# Designing a minibinder against a Coriobacteriales ATP-binding protein

The target is an ATP-binding protein from Coriobacteriales, possibly a single domain of it.

Target sequence: MSQNVSITVPADPEYARPVRMLAANLAVLAGLSVEDVEDARMVAEEGFVWCCATEPDAVAIEFKVGEGNVAISYAFGPSELAEDDQTSTYAELILSAVCDECSYDEATRTLRLTKSADVADA

Starting binder: GISFEESLRQRAEASLAYMAEQKKIREANRNGIITDAEKRRHLNQARRAMIATLRKIYRALDQ

Co-folded model of the target and the binder:
């Protein structure tokens, strides 16, 4: 069973800390390990900073909190589409390394990240 | 701690180092120096090393 938590924040890097703190606390509620909680905090900010680089008016963030799983969706309103190639490259690399799933849908302007408890890499 | 802008610089450095390591490992596998299983293990080790670096950066940012 999952629970939804939603916030909307200005697309301003000064709000990155509240975003990553909420992600960390929700990851704790999901039962993630200490290391996975740190990862959830990290990917939440990487996704937020990437969204901010596209300069939308605001970022709507939805967290789906389940057993051993946190999914984060970022939706930005109508905005300039041009992504900074270098910023998106670093964010994508970090997100793909840390997240179990990372996808961006340009048509809906939605970035979706998932962090689950790590069961595979022993 | 470190500033947000310093954290961006350090995160970029960690990303570049990881990218360089991935290229080395994939090239070694392509050239037959390591097996597919060894490639997967080495890529995972490189990934974990980058994550450890990023964790240190984020801890410094939040102090």
């Amino acid at each position: 069973m999952s629970q939804n938590v939603s916030i909307t924040v200005p697309a301003d890097p000064e709000y990155a800390r509240p975003v990553r703190m909420l992600a960390a606390n929700l990851a704790v509620l999901a039962g993630l390990s200490v290391e996975d909680v740190e990862d959830a905090r990290m990917v939440a900010e990487e996704g937020f900073v990437w969204c901010c680089a596209t300069e939308p008016d605001a970022v709507a963030i939805e967290f789906k909190v389940g057993e051993g799983n946190v999914a984060i969706s970022y939706a930005f309103g109508p905005s300039e589409l041009a992504e900074d190639d270098q910023t998106s490259t670093y964010a994508e690399l970090i997100l793909s390394a840390v997240c179990d799933e990372c996808s961006y849908d340009e048509a809906t302007r939605t970035l979706r990240l998932t962090k689950s408890a790590d069961v595979a890499d022993a | 701690g470190i500033s947000f802008e310093e954290s961006l610089r350090q995160r970029a450095e960690a990303s570049l180092a990881y990218m360089a390591e991935q290229k080395k490992i994939r090239e070694a596998n392509r050239n037959g120096i390591i097996t597919d299983a060894e490639k997967r293990r080495h890529l995972n080790q490189a990934r974990r090393a980058m994550i450890a670096t990023l964790r240190k950066i984020y801890r410094a940012l939040d102090q």

All structures and effects on binding described here come from computation, not from measurement.

1. What does p.Gln22Leu/p.Arg59Lys do to the starting binder? The pair is expected to hurt. Gln22, on the binder's first helix, only grazes target Leu93, while Arg59, on the second, forms a salt bridge with target Glu38. Lysine keeps the positive charge, yet the variant cannot be placed reliably on the target. Neither change can be blamed alone, and both are dropped.

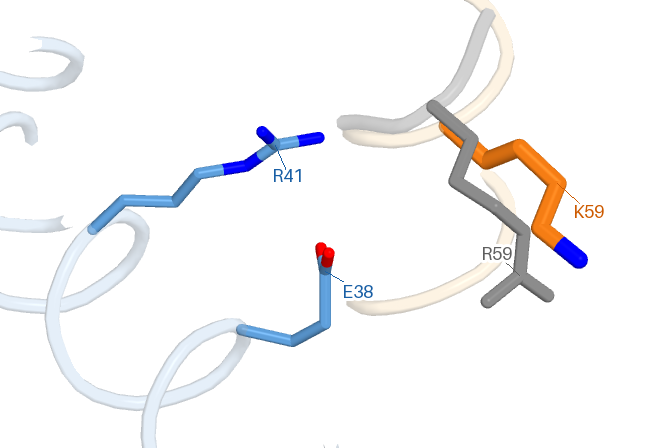
The p.Arg59Lys change beside target Glu38 and Arg41, with the old side chain gray, the new one orange and target residues blue. Only one of the repeated predictions is pictured each time, with dashes for its possible hydrogen bonds; only those that persist from model to model count as bonds in the text.

2. What if a ring on the second helix gives way to a small branched side chain, in p.Tyr58Val? Predicted binding is about the same. Tyrosine lies against target Arg20, Met42 and Glu45 and hydrogen-bonds to Glu46. Valine keeps only Met42 of these but adds target Arg41, which may offset the losses. The starting binder remains the best design so far.

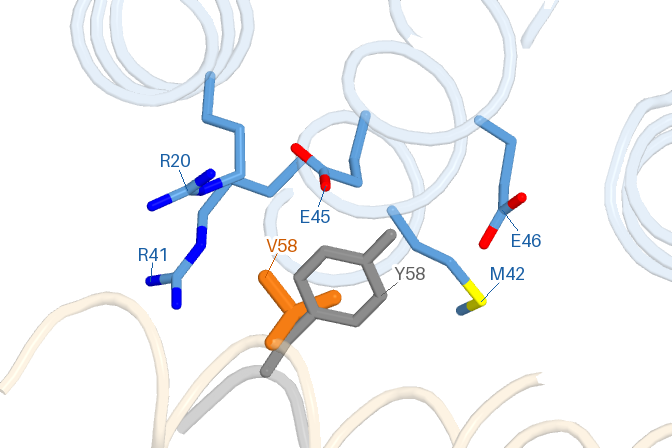
The p.Tyr58Val change among target Arg20, Arg41, Met42, Glu45 and Glu46.

3. How does a charge reversal, p.Arg55Glu, fare? It is expected to hurt. From the second helix, Arg55 rests against target Glu35 and pairs with Asp39. Glutamate would probably be repelled by these acidic neighbours, and no dependable binding arrangement emerges. Arginine stays.

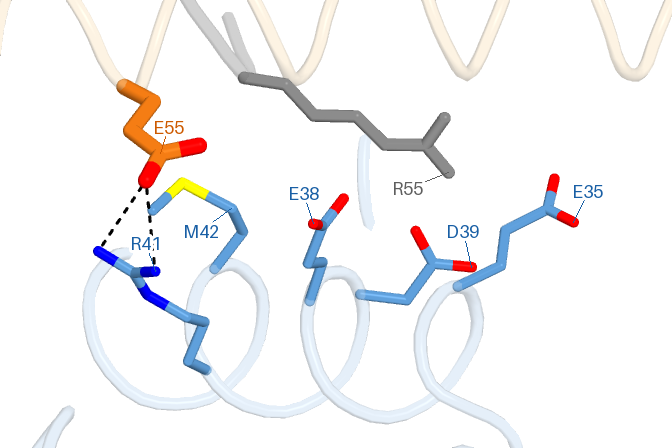
The p.Arg55Glu change near target Glu35, Glu38 and Asp39.

4. What follows from p.Asp62Ser, near the end of the second helix? Binding is expected to suffer. Asp62 forms salt bridges with target Arg17, Arg20 and Arg41. Neutral serine cannot balance that cluster of positive charge, which may be why the binder's position becomes uncertain. The change is discarded.

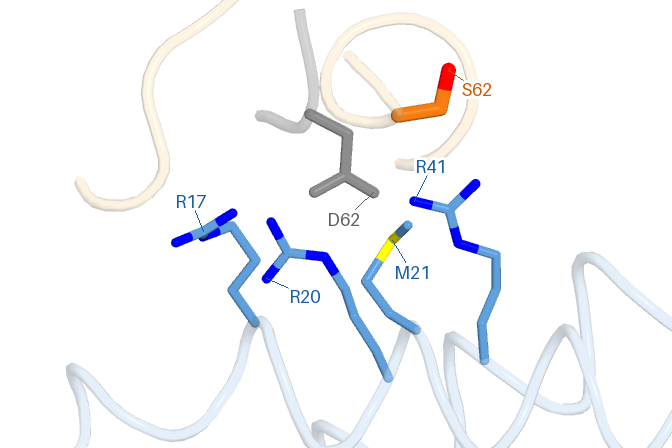
The p.Asp62Ser change with target Arg17, Arg20, Met21 and Arg41.

5. Does p.Arg59Tyr/p.Leu61Thr help or hurt? This step is expected to hurt and is not kept. Both residues sit on the second helix, where Arg59 pairs with target Glu38 and Leu61 leans on target Arg20. Tyrosine removes a charge and threonine offers less nonpolar surface, so either could explain why the variant has no well-defined fit.

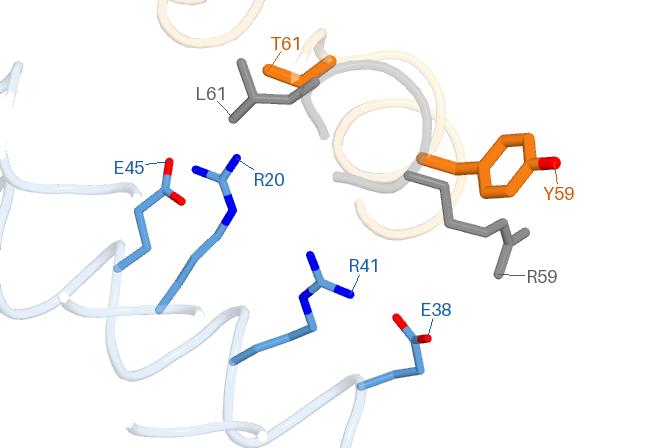
The p.Arg59Tyr/p.Leu61Thr changes with target Arg20, Glu38, Arg41 and Glu45.

6. What about p.Met50Ile/p.Asp62Glu, on the same helix? Together they are expected to hurt. Met50 brushes target Ile94 and Ala97, and Asp62 engages the target's arginine cluster. Isoleucine is still hydrophobic and glutamate still acidic, but the complex can no longer be modelled with assurance. Shape or reach may matter at either site, and both original residues stay.

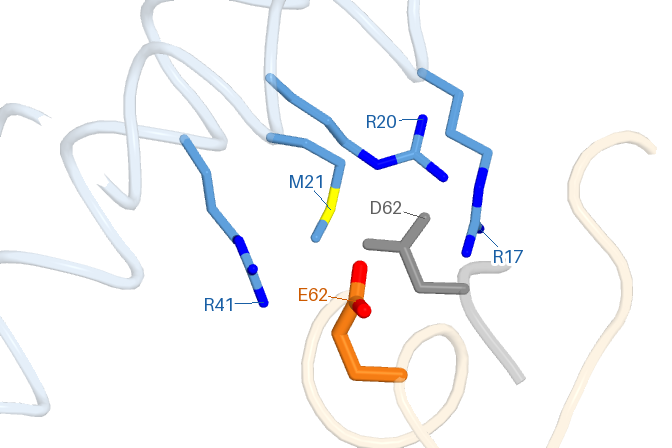
The p.Asp62Glu change beside target Arg17, Arg20, Met21 and Arg41.

7. How does the binder respond to p.Ser15Tyr, on its first helix? The change is expected to hurt. Ser15 sits against target Tyr90, and with tyrosine in its place the binder finds no clear position. There may be too little room for another ring here, so serine is retained.

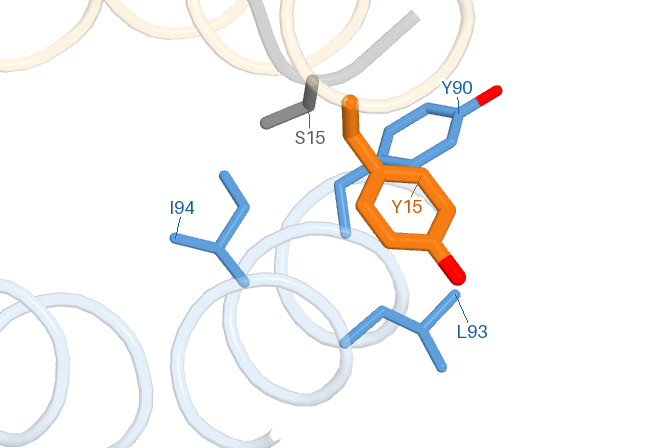
The p.Ser15Tyr change near target Tyr90, Leu93 and Ile94.

8. What happens when p.Arg47Ile/p.Arg55Pro replaces two arginines of the second helix? The combination is expected to hurt. Arg47 touches target Ala97 and hydrogen-bonds to its backbone, while Arg55 pairs with target Asp39. Neither new side chain can make those polar interactions, and proline may also distort the helix. No reliable complex is predicted, the causes cannot be separated, and both arginines remain.

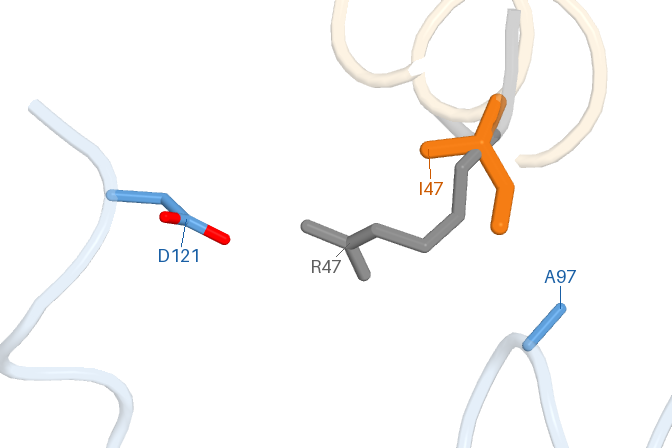
The p.Arg47Ile change with target Ala97 and Asp121, the variant superimposed on the earlier design's position.

9. Is p.Ile51Phe a gain or a loss? It is expected to hurt. Ile51, on the second helix, makes a nonpolar contact with target Val98. Phenylalanine is also nonpolar, but its longer, rigid ring may not fit there, and the variant's placement is unresolved. Isoleucine is kept.

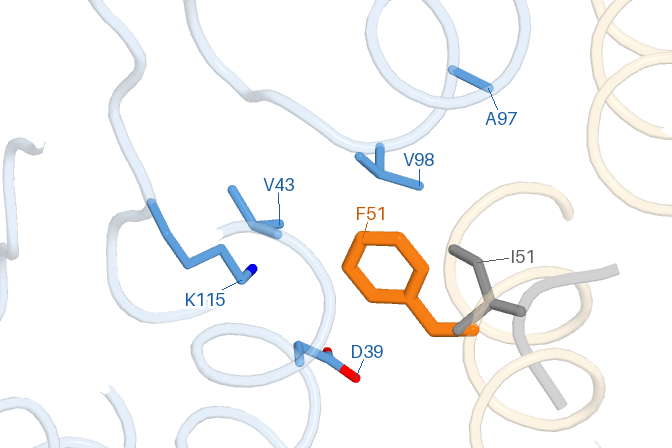
The p.Ile51Phe change among target Asp39, Val43, Ala97, Val98 and Lys115.

10. What does an aromatic ring do in p.Arg55Phe? This change is expected to hurt. Phenylalanine cannot replace the salt bridge to target Asp39, and the binder has no convincing fit. Along with the glutamate result, this suggests that the acidic patch favors a positive partner. The starting binder is still the best design so far.

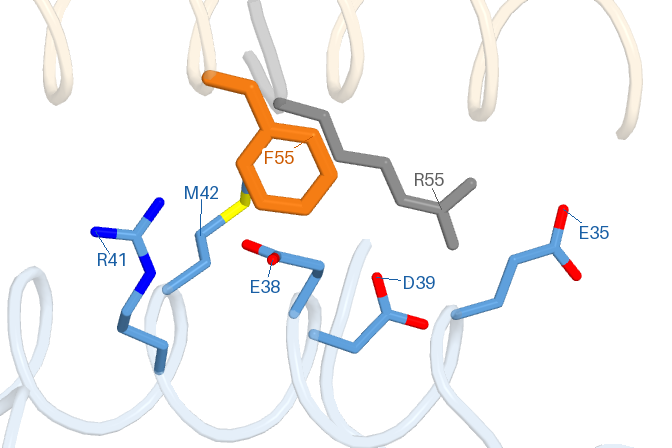
The p.Arg55Phe change near target Glu35, Asp39 and Met42.

11. What comes of removing a hydroxyl group with p.Tyr58Phe? It is expected to help. The ring still lies against target Arg20, Met42 and Glu45. Its hydrogen bond to target Glu46 is gone, but binder Arg11 now nestles against that glutamate. A hydrogen bond does not always repay the cost of taking polar groups out of water, which may be the case here. The Phe58 variant becomes the best design so far.

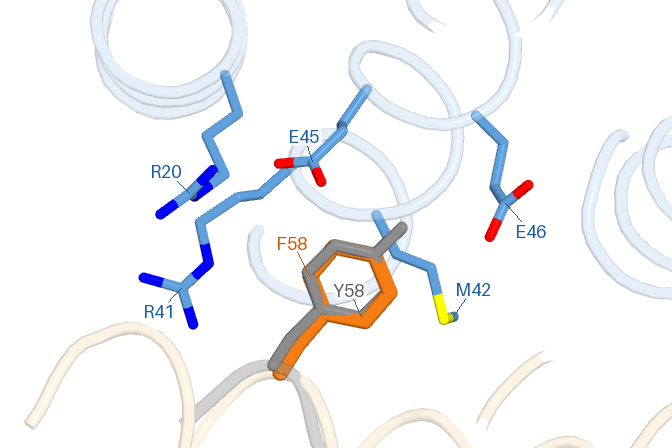
The p.Tyr58Phe change with target Arg20, Met42, Glu45 and Glu46.

12. With Phe58 in place, how does p.Leu54Ser fare? It is expected to hurt. Leu54, on the second helix, spans target Met42 and Ile94, whereas serine reaches only Met42. Binder Met50 gains contact with Ile94, and binder Arg11 loses its close fit against target Glu46. A small polar residue probably covers this hydrophobic patch poorly, so leucine stays.

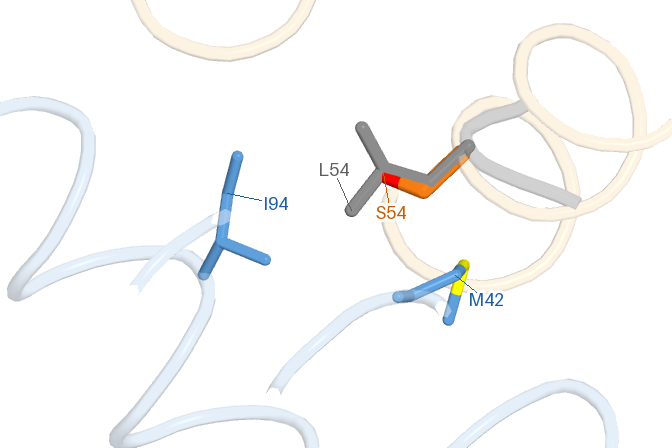
The p.Leu54Ser change beside target Met42 and Ile94.

13. What is the effect of p.Met50Phe, one helical turn away? It is expected to help greatly. Methionine only skims target Leu93, Ile94 and Ala97, while phenylalanine sits firmly against them. Binder Arg11 also gains contact with target Ile94 and fits less closely against Glu46. The broad ring seems to fill nonpolar space that methionine leaves open. Phe50 joins Phe58 in the best design so far.

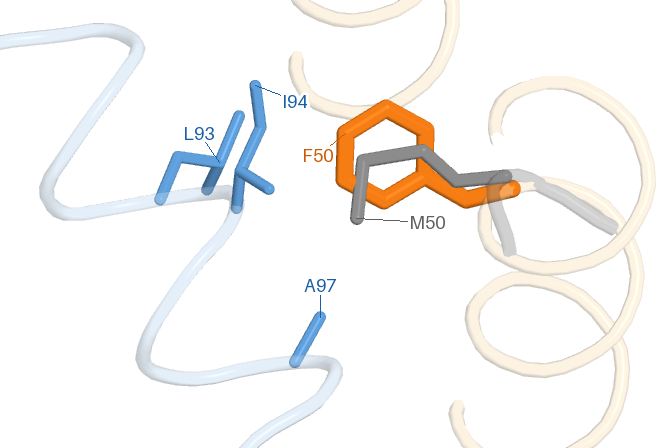
The p.Met50Phe change with target Leu93, Ile94 and Ala97.

14. Does p.Met19Val, on the first helix, shift the prediction? It is expected to make little difference. Both side chains rest on target Leu93, so a shorter hydrophobic residue appears sufficient for this contact. With no clear gain, Met19 is kept.

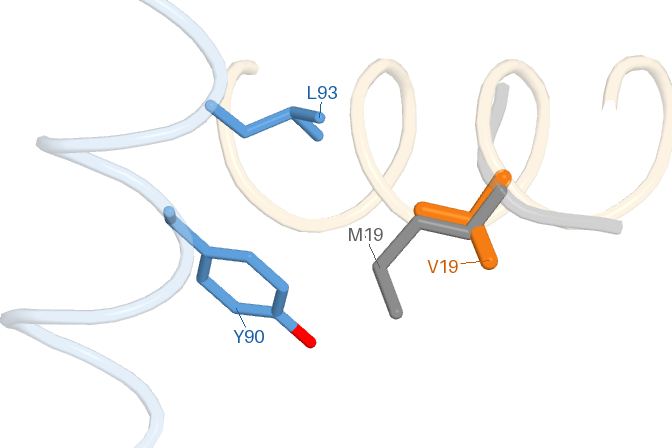
The p.Met19Val change near target Tyr90 and Leu93.

15. What happens when p.Phe58Ala trims a side chain to a methyl group? The change is expected to hurt. Phenylalanine's contacts with target Arg20, Met42 and Glu45 disappear, and alanine makes no lasting contact of its own. Since valine roughly matches tyrosine here, the position seems to need some nonpolar bulk, though not necessarily a ring. Phe58 remains.

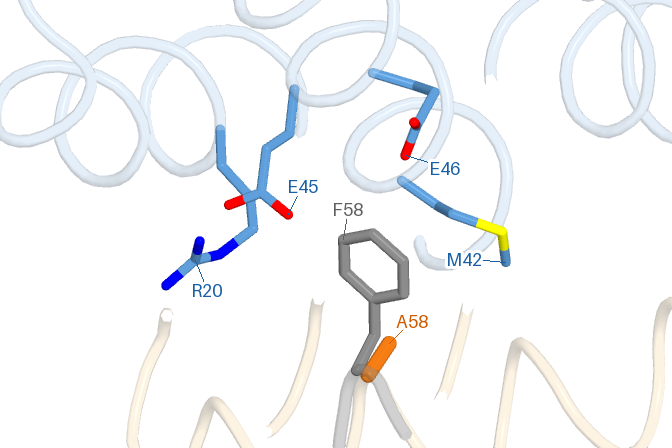
The p.Phe58Ala change among target Arg20, Met42, Glu45 and Glu46.

16. How does p.Phe4Trp/p.Gln22Arg, on the first helix, affect the design? The pair is expected to help. Phe4 touches target Pro13, Glu45 and Val49. Tryptophan keeps Pro13, gives up Val49 and hydrogen-bonds to Glu45, as its ring NH allows. Binder Arg11 also settles against Glu45. Arg22, like glutamine before it, only grazes target Leu93. The new hydrogen bond may contribute, but neither change is tested alone, so the credit belongs to the pair. Both are kept.

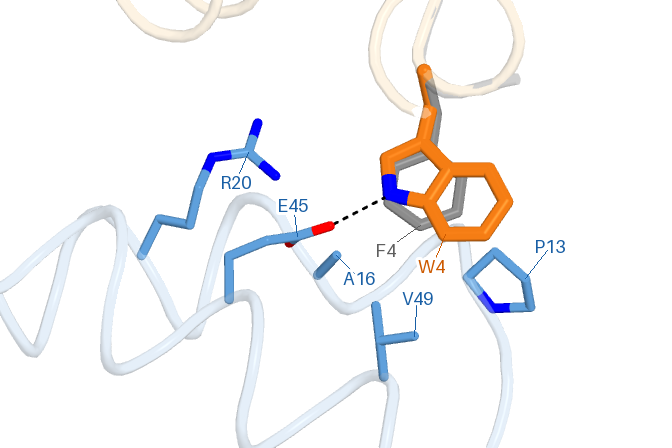
The p.Phe4Trp change with target Pro13, Ala16, Arg20, Glu45 and Val49.

The best design overall carries p.Phe4Trp/p.Gln22Arg/p.Met50Phe/p.Tyr58Phe. It is predicted to bind far better than the starting binder, through a confidently modelled interface.

Final binder: GISWEESLRQRAEASLAYMAERKKIREANRNGIITDAEKRRHLNQARRAFIATLRKIFRALDQ

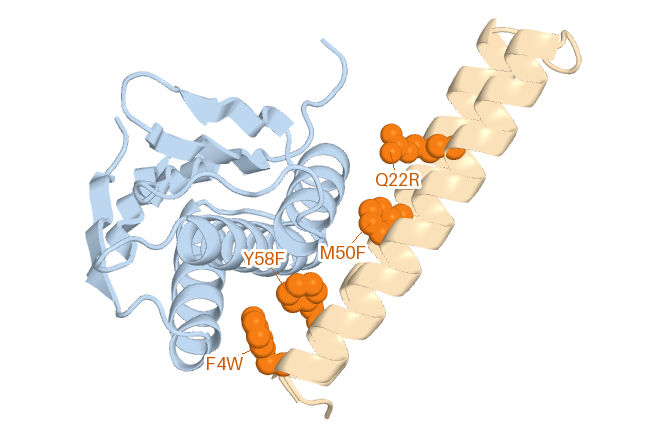
The whole final complex, with the target pale blue, the binder pale orange and side chains that differ from the start as orange spheres.

Against this target, the predictions favor a hydrophobic strip along the binder's second helix. Phe50, which brings the largest predicted gain, covers target Leu93, Ile94 and Ala97. Leu54 spans target Met42 and Ile94, and Phe58 meets target Arg20, Met42 and Glu45. Around this strip they favor complementary charges: Arg55 and Arg59 facing target Glu35, Asp39 and Glu38, and Asp62 facing target Arg17, Arg20 and Arg41. Binder Arg47 and Leu61 add contacts, although they, like Arg59, are changed only in pairs, leaving their individual worth uncertain.

On the first helix, the favored design pairs Arg11 with target Glu45 and Glu46, carries Trp4 together with Arg22, and sets Ala12, Ser15 and Leu16 against target Tyr90. Position 19 accepts either methionine or valine. The predictions argue against losing the charge at 55 or 62, shrinking 54 to serine or 58 to alanine, and placing bulky rings at 15 or 51.